The binder, a nanobody, covered a patch of strands and adjoining loops on an SH3 domain-containing protein from Cyanobacteriota, a surface that mixed hydrophobic, polar and charged side chains. Nothing was tested at the bench, and all structures and effects on binding were computed predictions.

Target sequence: MKRQTLHPFLTTTLATILFGLTATRLLADPISITSDFSAPVTRSGQSGGAVDSNDCGFVPSAPQEVIQVSERMNYLRMSVESEGENPTLLVKGPNGRFCILADSGDGASMSGVWMPGTYEVYVGDEQGQNHQYTLRLSTQQ

Starting nanobody: QVQLVESGGGLVQAGGSLRLSCAASGFTISDSQMAWYRQAPGKEREWVAAIYGRSGKKKYADSVKGRFTISRDNAKNTVYLQMNSLKPEDTAVYYCYVAGHSFYWGQGTQVTVSA

The predicted pose of the binder on its target:
Amino acid sequence: MKRQTLHPFLTTTLATILFGLTATRLLADPISITSDFSAPVTRSGQSGGAVDSNDCGFVPSAPQEVIQVSERMNYLRMSVESEGENPTLLVKGPNGRFCILADSGDGASMSGVWMPGTYEVYVGDEQGQNHQYTLRLSTQQ
Amino acid sequence: QVQLVESGGGLVQAGGSLRLSCAASGFTISDSQMAWYRQAPGKEREWVAAIYGRSGKKKYADSVKGRFTISRDNAKNTVYLQMNSLKPEDTAVYYCYVAGHSFYWGQGTQVTVSA
Repeated sequence: MKRQTLHPFLTTTLATILFGLTATRLLADPISITSDFSAPVTRSGQSGGAVDSNDCGFVPSAPQEVIQVSERMNYLRMSVESEGENPTLLVKGPNGRFCILADSGDGASMSGVWMPGTYEVYVGDEQGQNHQYTLRLSTQQ
Repeated sequence: QVQLVESGGGLVQAGGSLRLSCAASGFTISDSQMAWYRQAPGKEREWVAAIYGRSGKKKYADSVKGRFTISRDNAKNTVYLQMNSLKPEDTAVYYCYVAGHSFYWGQGTQVTVSA
């Protein structure tokens, strides 16, 4: 059940959940993507949460994953699969906020060019349920 | 390059209709989730409607259900938003968006609904 590394504190970093927070109430270890990224990264967790996002289903109040991209990636694929049928990806990144819905049980995915910056990822559920998810980052399709 | 070009906005009286178009290039819309968002002055951009990739399933924000219809023409690589029974609160810049391939929005098309 433990989703994140306990930082001794935290004393604390991250999230722009909101700018102005310098403290380190990070809920997940950041995933660092550098130009030599080649092996897939997998993360697991529980989808859904109490926040009704309107367009992206029910999401947690803080991101489940934080991805730090140090250089432009010409191709990176992020996908989520869930034990439920209706996972969503809400992504807040350097170019804005995006919602990706699952399509016909195939999960939700986002791929293509990723600019440098921090991407906060929320794994939601359209119907407000909580299911085990697996999130994968890869340079492969 | 991914490019989205919105058109079809304009000034219309309440109760009227408009049809927005979003011409896409650099990817095939039939394999992508496409969506419309809108932004009124001083407000955050809000989702309006989406059409799923291969399934073609459609979803709408509660505020527009029954009045707006999203559709697509795969041969023209174009997504549409038919807006009927327009209300002053529908006044906004409307943006097309593609999930899964790009972080780009189009330039937007202005819709103004007068009372």

Residues were numbered sequentially along each chain, not by an antibody scheme. Initially, the binder's CDR2 loop lay against target Leu101 to Asp103, and its CDR3 loop against target Phe98, Met110 and Ser111.

Relative to the starting design, serine in place of His101 and proline in place of Phe103 seemed to leave predicted complex formation unaffected. In CDR3, Ser101 turned a glancing contact with target Ser111 into a hydrogen bond between backbones. Phe103 had rested on target Asn95, Phe98, Met110 and Tyr119, whereas proline only grazed Met110. Gain and loss may have cancelled, and the starting design was retained.

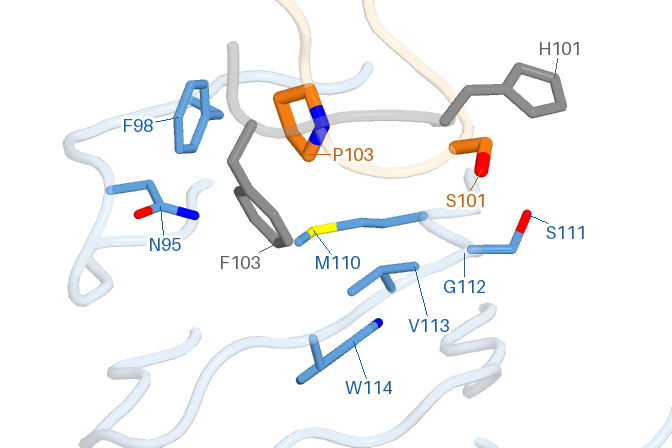
Proline for Phe103 and serine for His101 near target Phe98, Met110 and Ser111, with old side chains gray, new ones orange and target residues blue. The close-ups each come from a single predicted structure, whose polar contacts are dashed; only those that persist from model to model count as bonds in the text.

Glutamine in place of Tyr97 with leucine in place of Gly100 left the advantage in predicted binding with the starting design. Tyr97 had lain against target Phe98, and the Gly100 backbone had hydrogen-bonded to target Ser111. This CDR3 variant could not be placed reliably on the target, so no new contacts were available to explain the decline.

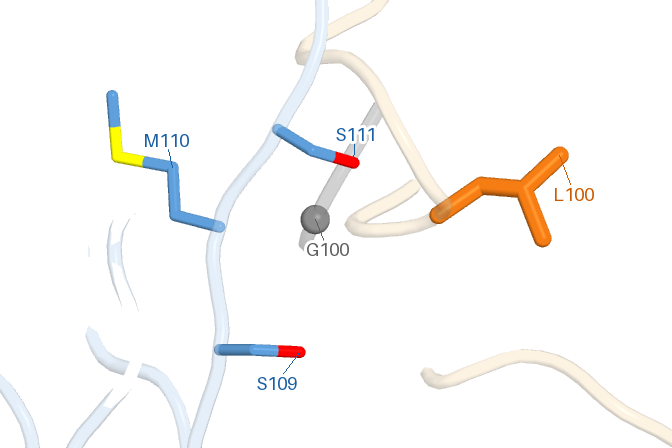
Leucine for Gly100 beside target Ser109, Met110 and Ser111.

With valine in place of Tyr52 and serine in place of Gly53, the modelled interaction gained strength over the starting design. In CDR2, the smaller valine kept contact with target Leu101 and Asp103 but not Ala102. Ser53 hydrogen-bonded to Asp103, which glycine had scarcely reached. A hydroxyl suits a carboxylate, which may explain the gain, although neither swap was tested alone. Both were carried forward.

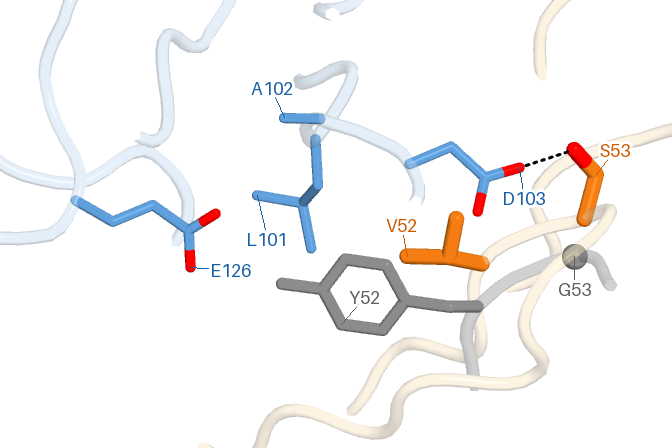
Valine for Tyr52 and serine for Gly53 beside target Leu101, Ala102 and Asp103.

Relative to the best design so far, valine in place of Ile29 appeared to make little difference to predicted complex formation. Neither side chain at this CDR1 position made lasting contact with the target, so removing one carbon presumably left the interface alone. Ile29 stayed.

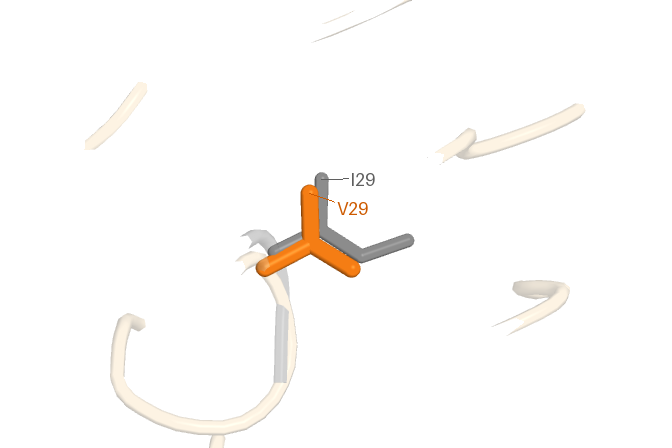
Valine for Ile29, with no target residue near enough to be drawn.

When isoleucine in place of Gly100 and proline in place of Phe103 were compared with the best design so far, predicted binding favored the variant. Like glycine, isoleucine only brushed the target around Met110 and Ser111. Proline sat against target Asn95, Gly96 and Phe98, where phenylalanine had met Phe98 and Met110, and binder His101 gained contact with target Val113. CDR3 may have settled into a better fit, though proline had brought no net gain in its earlier pairing. Both swaps were kept.

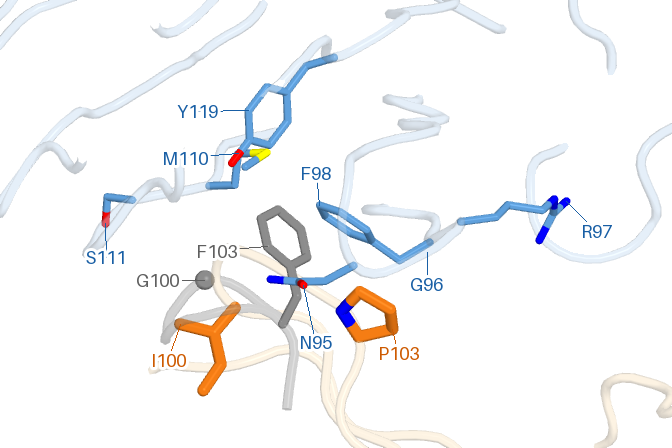
Proline for Phe103 and isoleucine for Gly100 near target Asn95, Gly96, Phe98 and Met110.

With leucine in place of Gln33 and glycine in place of Lys57, the computed interaction lost much of its strength against the best design so far. Gln33, in CDR1, had hydrogen-bonded to the backbone of target Cys99 and Leu101, which a leucine side chain cannot do. Lys57, in CDR2, had only skimmed target Asn86 and Glu126. No dependable pose emerged, and the missing amide was a plausible but unproven cause.

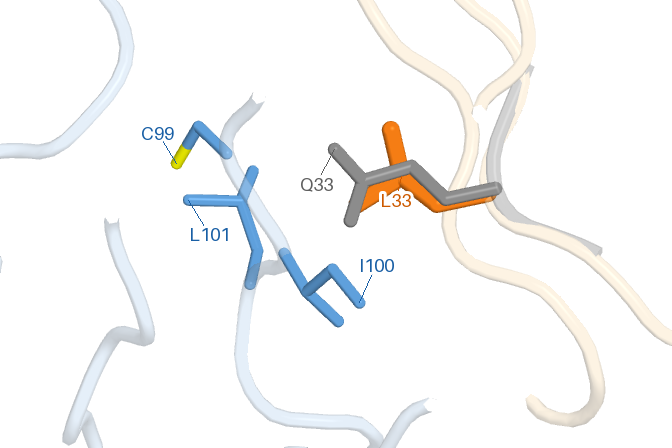
Leucine for Gln33, overlaid on the earlier design's pose, beside target Cys99, Ile100 and Leu101.

Relative to the best design so far, aspartate in place of Ser53 and asparagine in place of Ser55 were predicted to disfavor complex formation strongly. Both serines had hydrogen-bonded to target Asp103. Asp53 instead put a negative charge against that carboxylate, and Asn55 made only a faint contact with target Ser104. Binder Arg54 also lost its bonds to target Asp103 and Asp106. Repulsion and lost hydrogen bonds probably acted together.

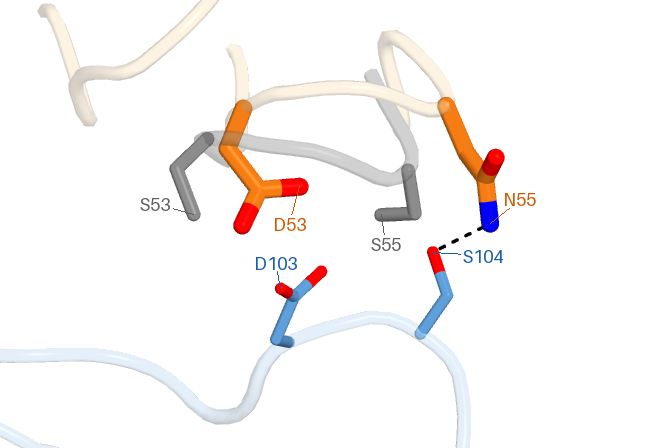
Asparagine for Ser55 and aspartate for Ser53 beside target Asp103 and Ser104.

Arginine in place of Ile100 with isoleucine in place of Pro103 left the best design so far well ahead in predicted binding. Binder position 100 remained only lightly engaged. Ile103 lay on target Gly96, Arg97 and Phe98 but gave up Asn95, while framework Trp47 lost contact with target Asn54. A charge near hydrophobic residues or the loss of proline's rigidity might have been costly, but the contacts did not clearly explain so large a drop.

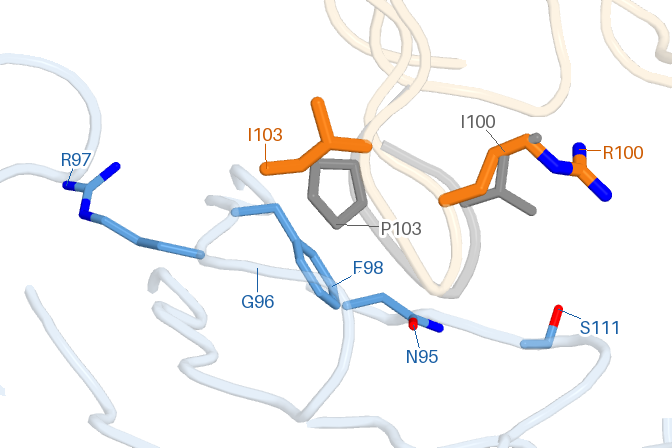
Isoleucine for Pro103 and arginine for binder Ile100 near target Asn95, Arg97, Phe98 and Ser111.

The modelled interaction of the variant with serine in place of His101 was stronger than that of the best design so far. Histidine had leaned on target Gly112 and Val113, whereas serine hydrogen-bonded to the Val113 backbone. Binder Lys59 and Ala99 also gained contact with target Leu101 and Phe98, respectively. The small polar side chain probably allowed a closer fit, and this single swap was carried forward.

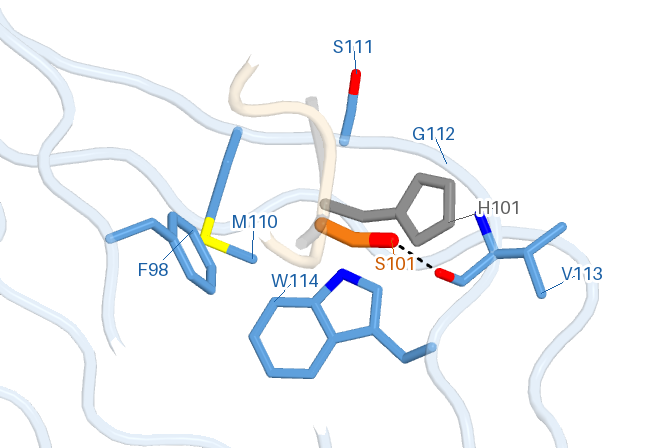
Serine for His101 beside target Gly112, Val113 and Trp114.

Compared with the best design so far, arginine in place of both Ser55 and Tyr97 seemed to make predicted complex formation far less favorable. Arg55 bonded to the backbone of target Ser104 and formed a salt bridge with Asp106, but lacked serine's hydrogen bonds to Asp103. Binder Arg97 engaged target Phe98 and the backbone of target Arg97. Elsewhere, framework Tyr37 lost its bond to target Asp55, and CDR3 lost some packing. The new contacts apparently did not repay what the long side chains disturbed.

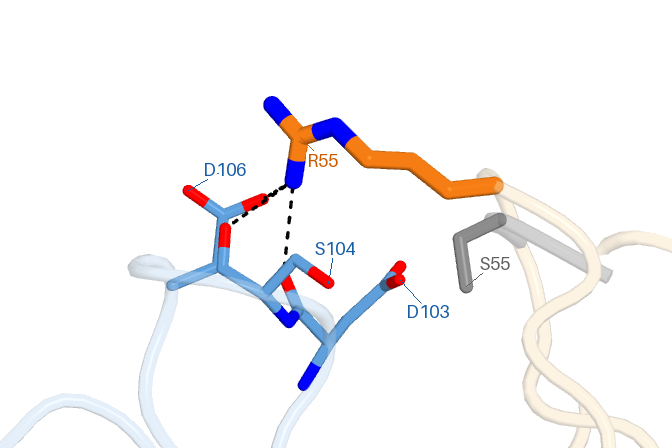
Arginine for Ser55 beside target Asp103, Ser104 and Asp106.

Between glycine in place of Ser102 with arginine in place of Pro103 and the best design so far, predicted binding heavily favored the latter. Binder position 102 was marginal before and after. Arg103 bonded to the backbone of target Asn95 but did not reproduce proline's packing against Gly96 and Phe98, and binder Tyr37 again lost its bond to target Asp55. Adding glycine while removing proline may also have made CDR3 too flexible.

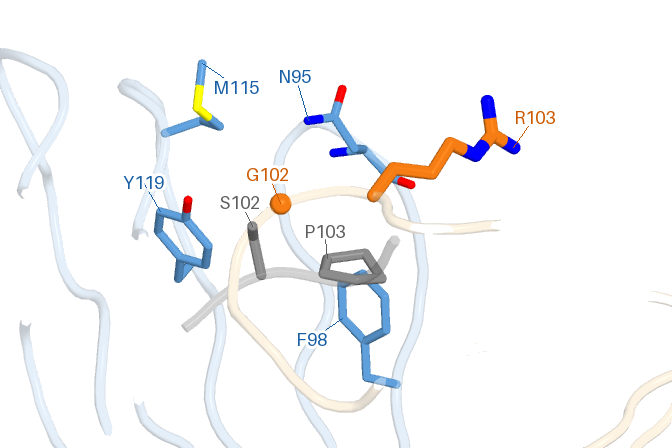
Arginine for Pro103 and glycine for Ser102 near target Asn95 and Phe98, with the old binder overlaid on the new pose.

With lysine in place of Arg54 and glycine in place of Ile100, the computed interaction gained strength over the best design so far. Lys54 kept the backbone hydrogen bond to target Asp103 but not arginine's salt bridges with Asp103 and Asp106. The restored Gly100 touched the target only lightly, and binder Tyr97 gained a bond to the target Arg97 backbone while Ala99 and Pro103 lost some packing. These mixed changes did not readily explain the improvement. Both swaps were kept.

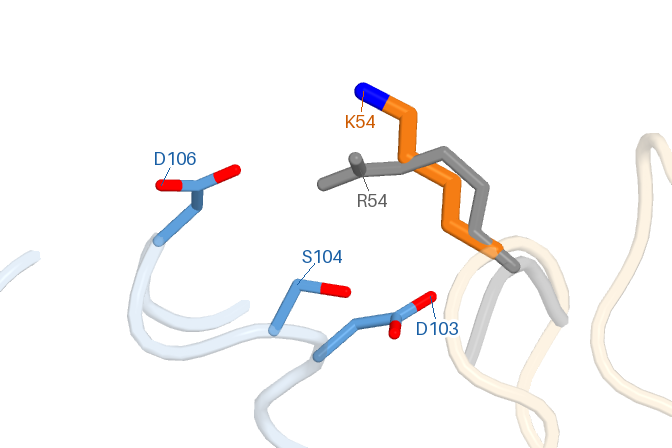
Lysine for Arg54 beside target Asp103, Ser104 and Asp106.

Relative to the best design so far, phenylalanine in place of Tyr97 and asparagine in place of Ser101 were predicted to disfavor complex formation. Phenylalanine still met target Phe98 but had no hydroxyl for the Arg97 backbone. Asparagine merely grazed target Ser111, giving up serine's bond to Val113 and its contact with Trp114. These losses seemingly outweighed new bonds from binder Tyr37 and Gly100.

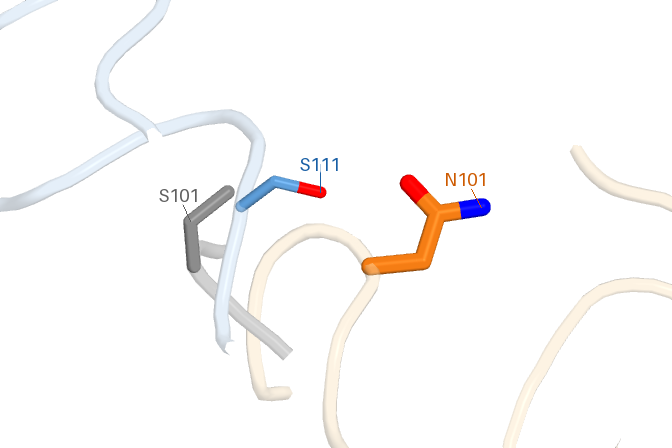
Asparagine for Ser101 near target Ser111, with the old binder overlaid on the new pose.

Isoleucine in place of Val52 with glycine in place of Ser102 gave a large advantage in predicted binding to the best design so far. Isoleucine met target Leu101 and Asp103 as valine had, and binder position 102 stayed peripheral. The pose shifted, however, parting binder Trp47 from target Asn54 and breaking the bonds of binder Lys57 to target Ala102 and Glu126. Either added bulk in CDR2 or a looser CDR3 could have been responsible.

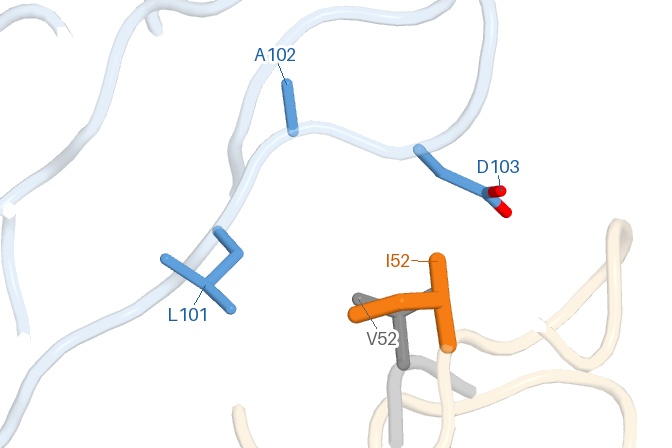
Isoleucine for Val52 beside target Leu101, Ala102 and Asp103.

With serine in place of Lys54, the modelled interaction was far weaker than that of the best design so far. Serine made its own hydrogen bond to target Asp103, but lysine's backbone bond and packing there disappeared. So did the bonds from binder Ser53 to Asp103 and from binder Lys57 to target Ala102. A long, positively charged side chain may have helped seat CDR2 on this acidic loop.

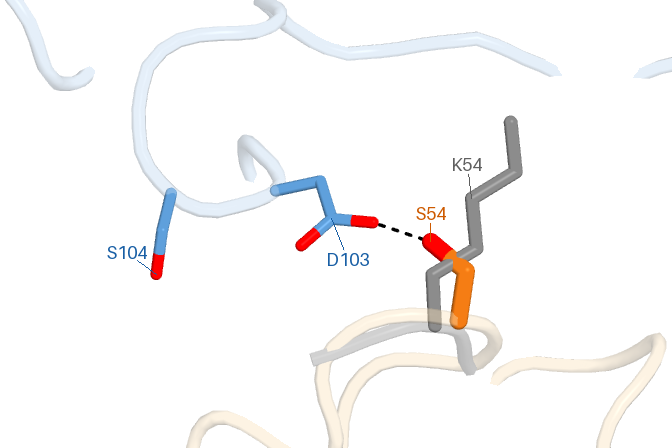
Serine for Lys54 beside target Asp103 and Ser104.

Relative to the best design so far, valine in place of Ser55 and threonine in place of Ser101 seemed to leave predicted complex formation about the same. Valine lost serine's hydrogen bonds to target Asp103, and binder Ser53 and Lys54 lost bonds there too. Threonine kept the bond to target Val113 and the contact with Trp114, while adding Phe98, Met110 and Tyr119. Better CDR3 packing may have offset the CDR2 losses. Neither swap was adopted.

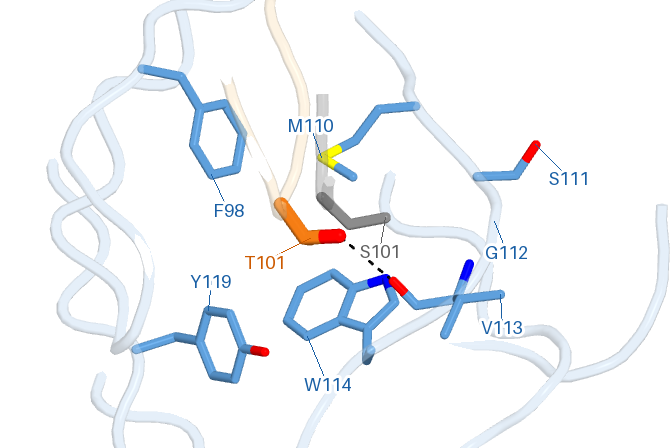
Threonine for Ser101 among target Phe98, Met110, Val113, Trp114 and Tyr119.

The best design overall differed from the start by Val52, Ser53, Lys54, Ser101 and Pro103. It was predicted to bind far better than the starting nanobody, through a confidently modelled interface.

Final nanobody: QVQLVESGGGLVQAGGSLRLSCAASGFTISDSQMAWYRQAPGKEREWVAAIVSKSGKKKYADSVKGRFTISRDNAKNTVYLQMNSLKPEDTAVYYCYVAGSSPYWGQGTQVTVSA

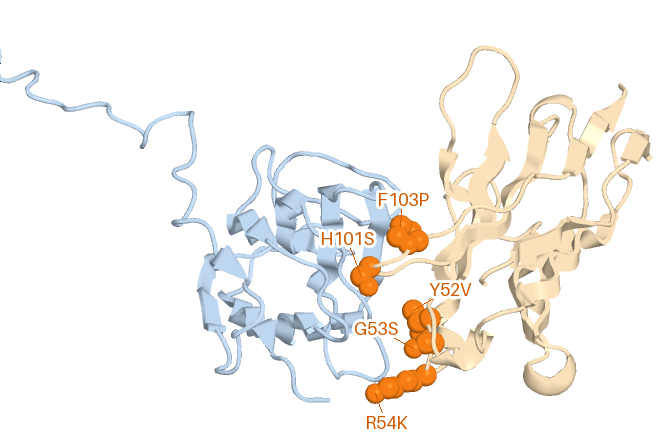
The whole final complex, with the target pale blue, the binder pale orange and side chains that differ from the start as orange spheres.

The predictions favored a binder that surrounded target Asp103 with hydrogen-bond donors, using serines at 53 and 55 and the backbone of a long, basic residue at 54, beside a compact valine at 52 on target Leu101. In CDR3, they favored tyrosine at 97 on target Phe98, a small hydroxyl side chain at 101 for the target Val113 backbone, and proline at 103 against target Asn95. The rest of the interface relied on binder Gln33 for the backbone of target Cys99 and Leu101, Tyr37 and Trp47 near target Asp55, and Lys57 and Lys59 paired with target Glu126.

The models disfavored shortening Lys54 to serine. The other changes to avoid came only in pairs, so their individual costs remained uncertain: an acid facing target Asp103, leucine at 33, extra bulk at 52, glycine at 102, replacement of Tyr97, and arginine at 55, 100 or 103.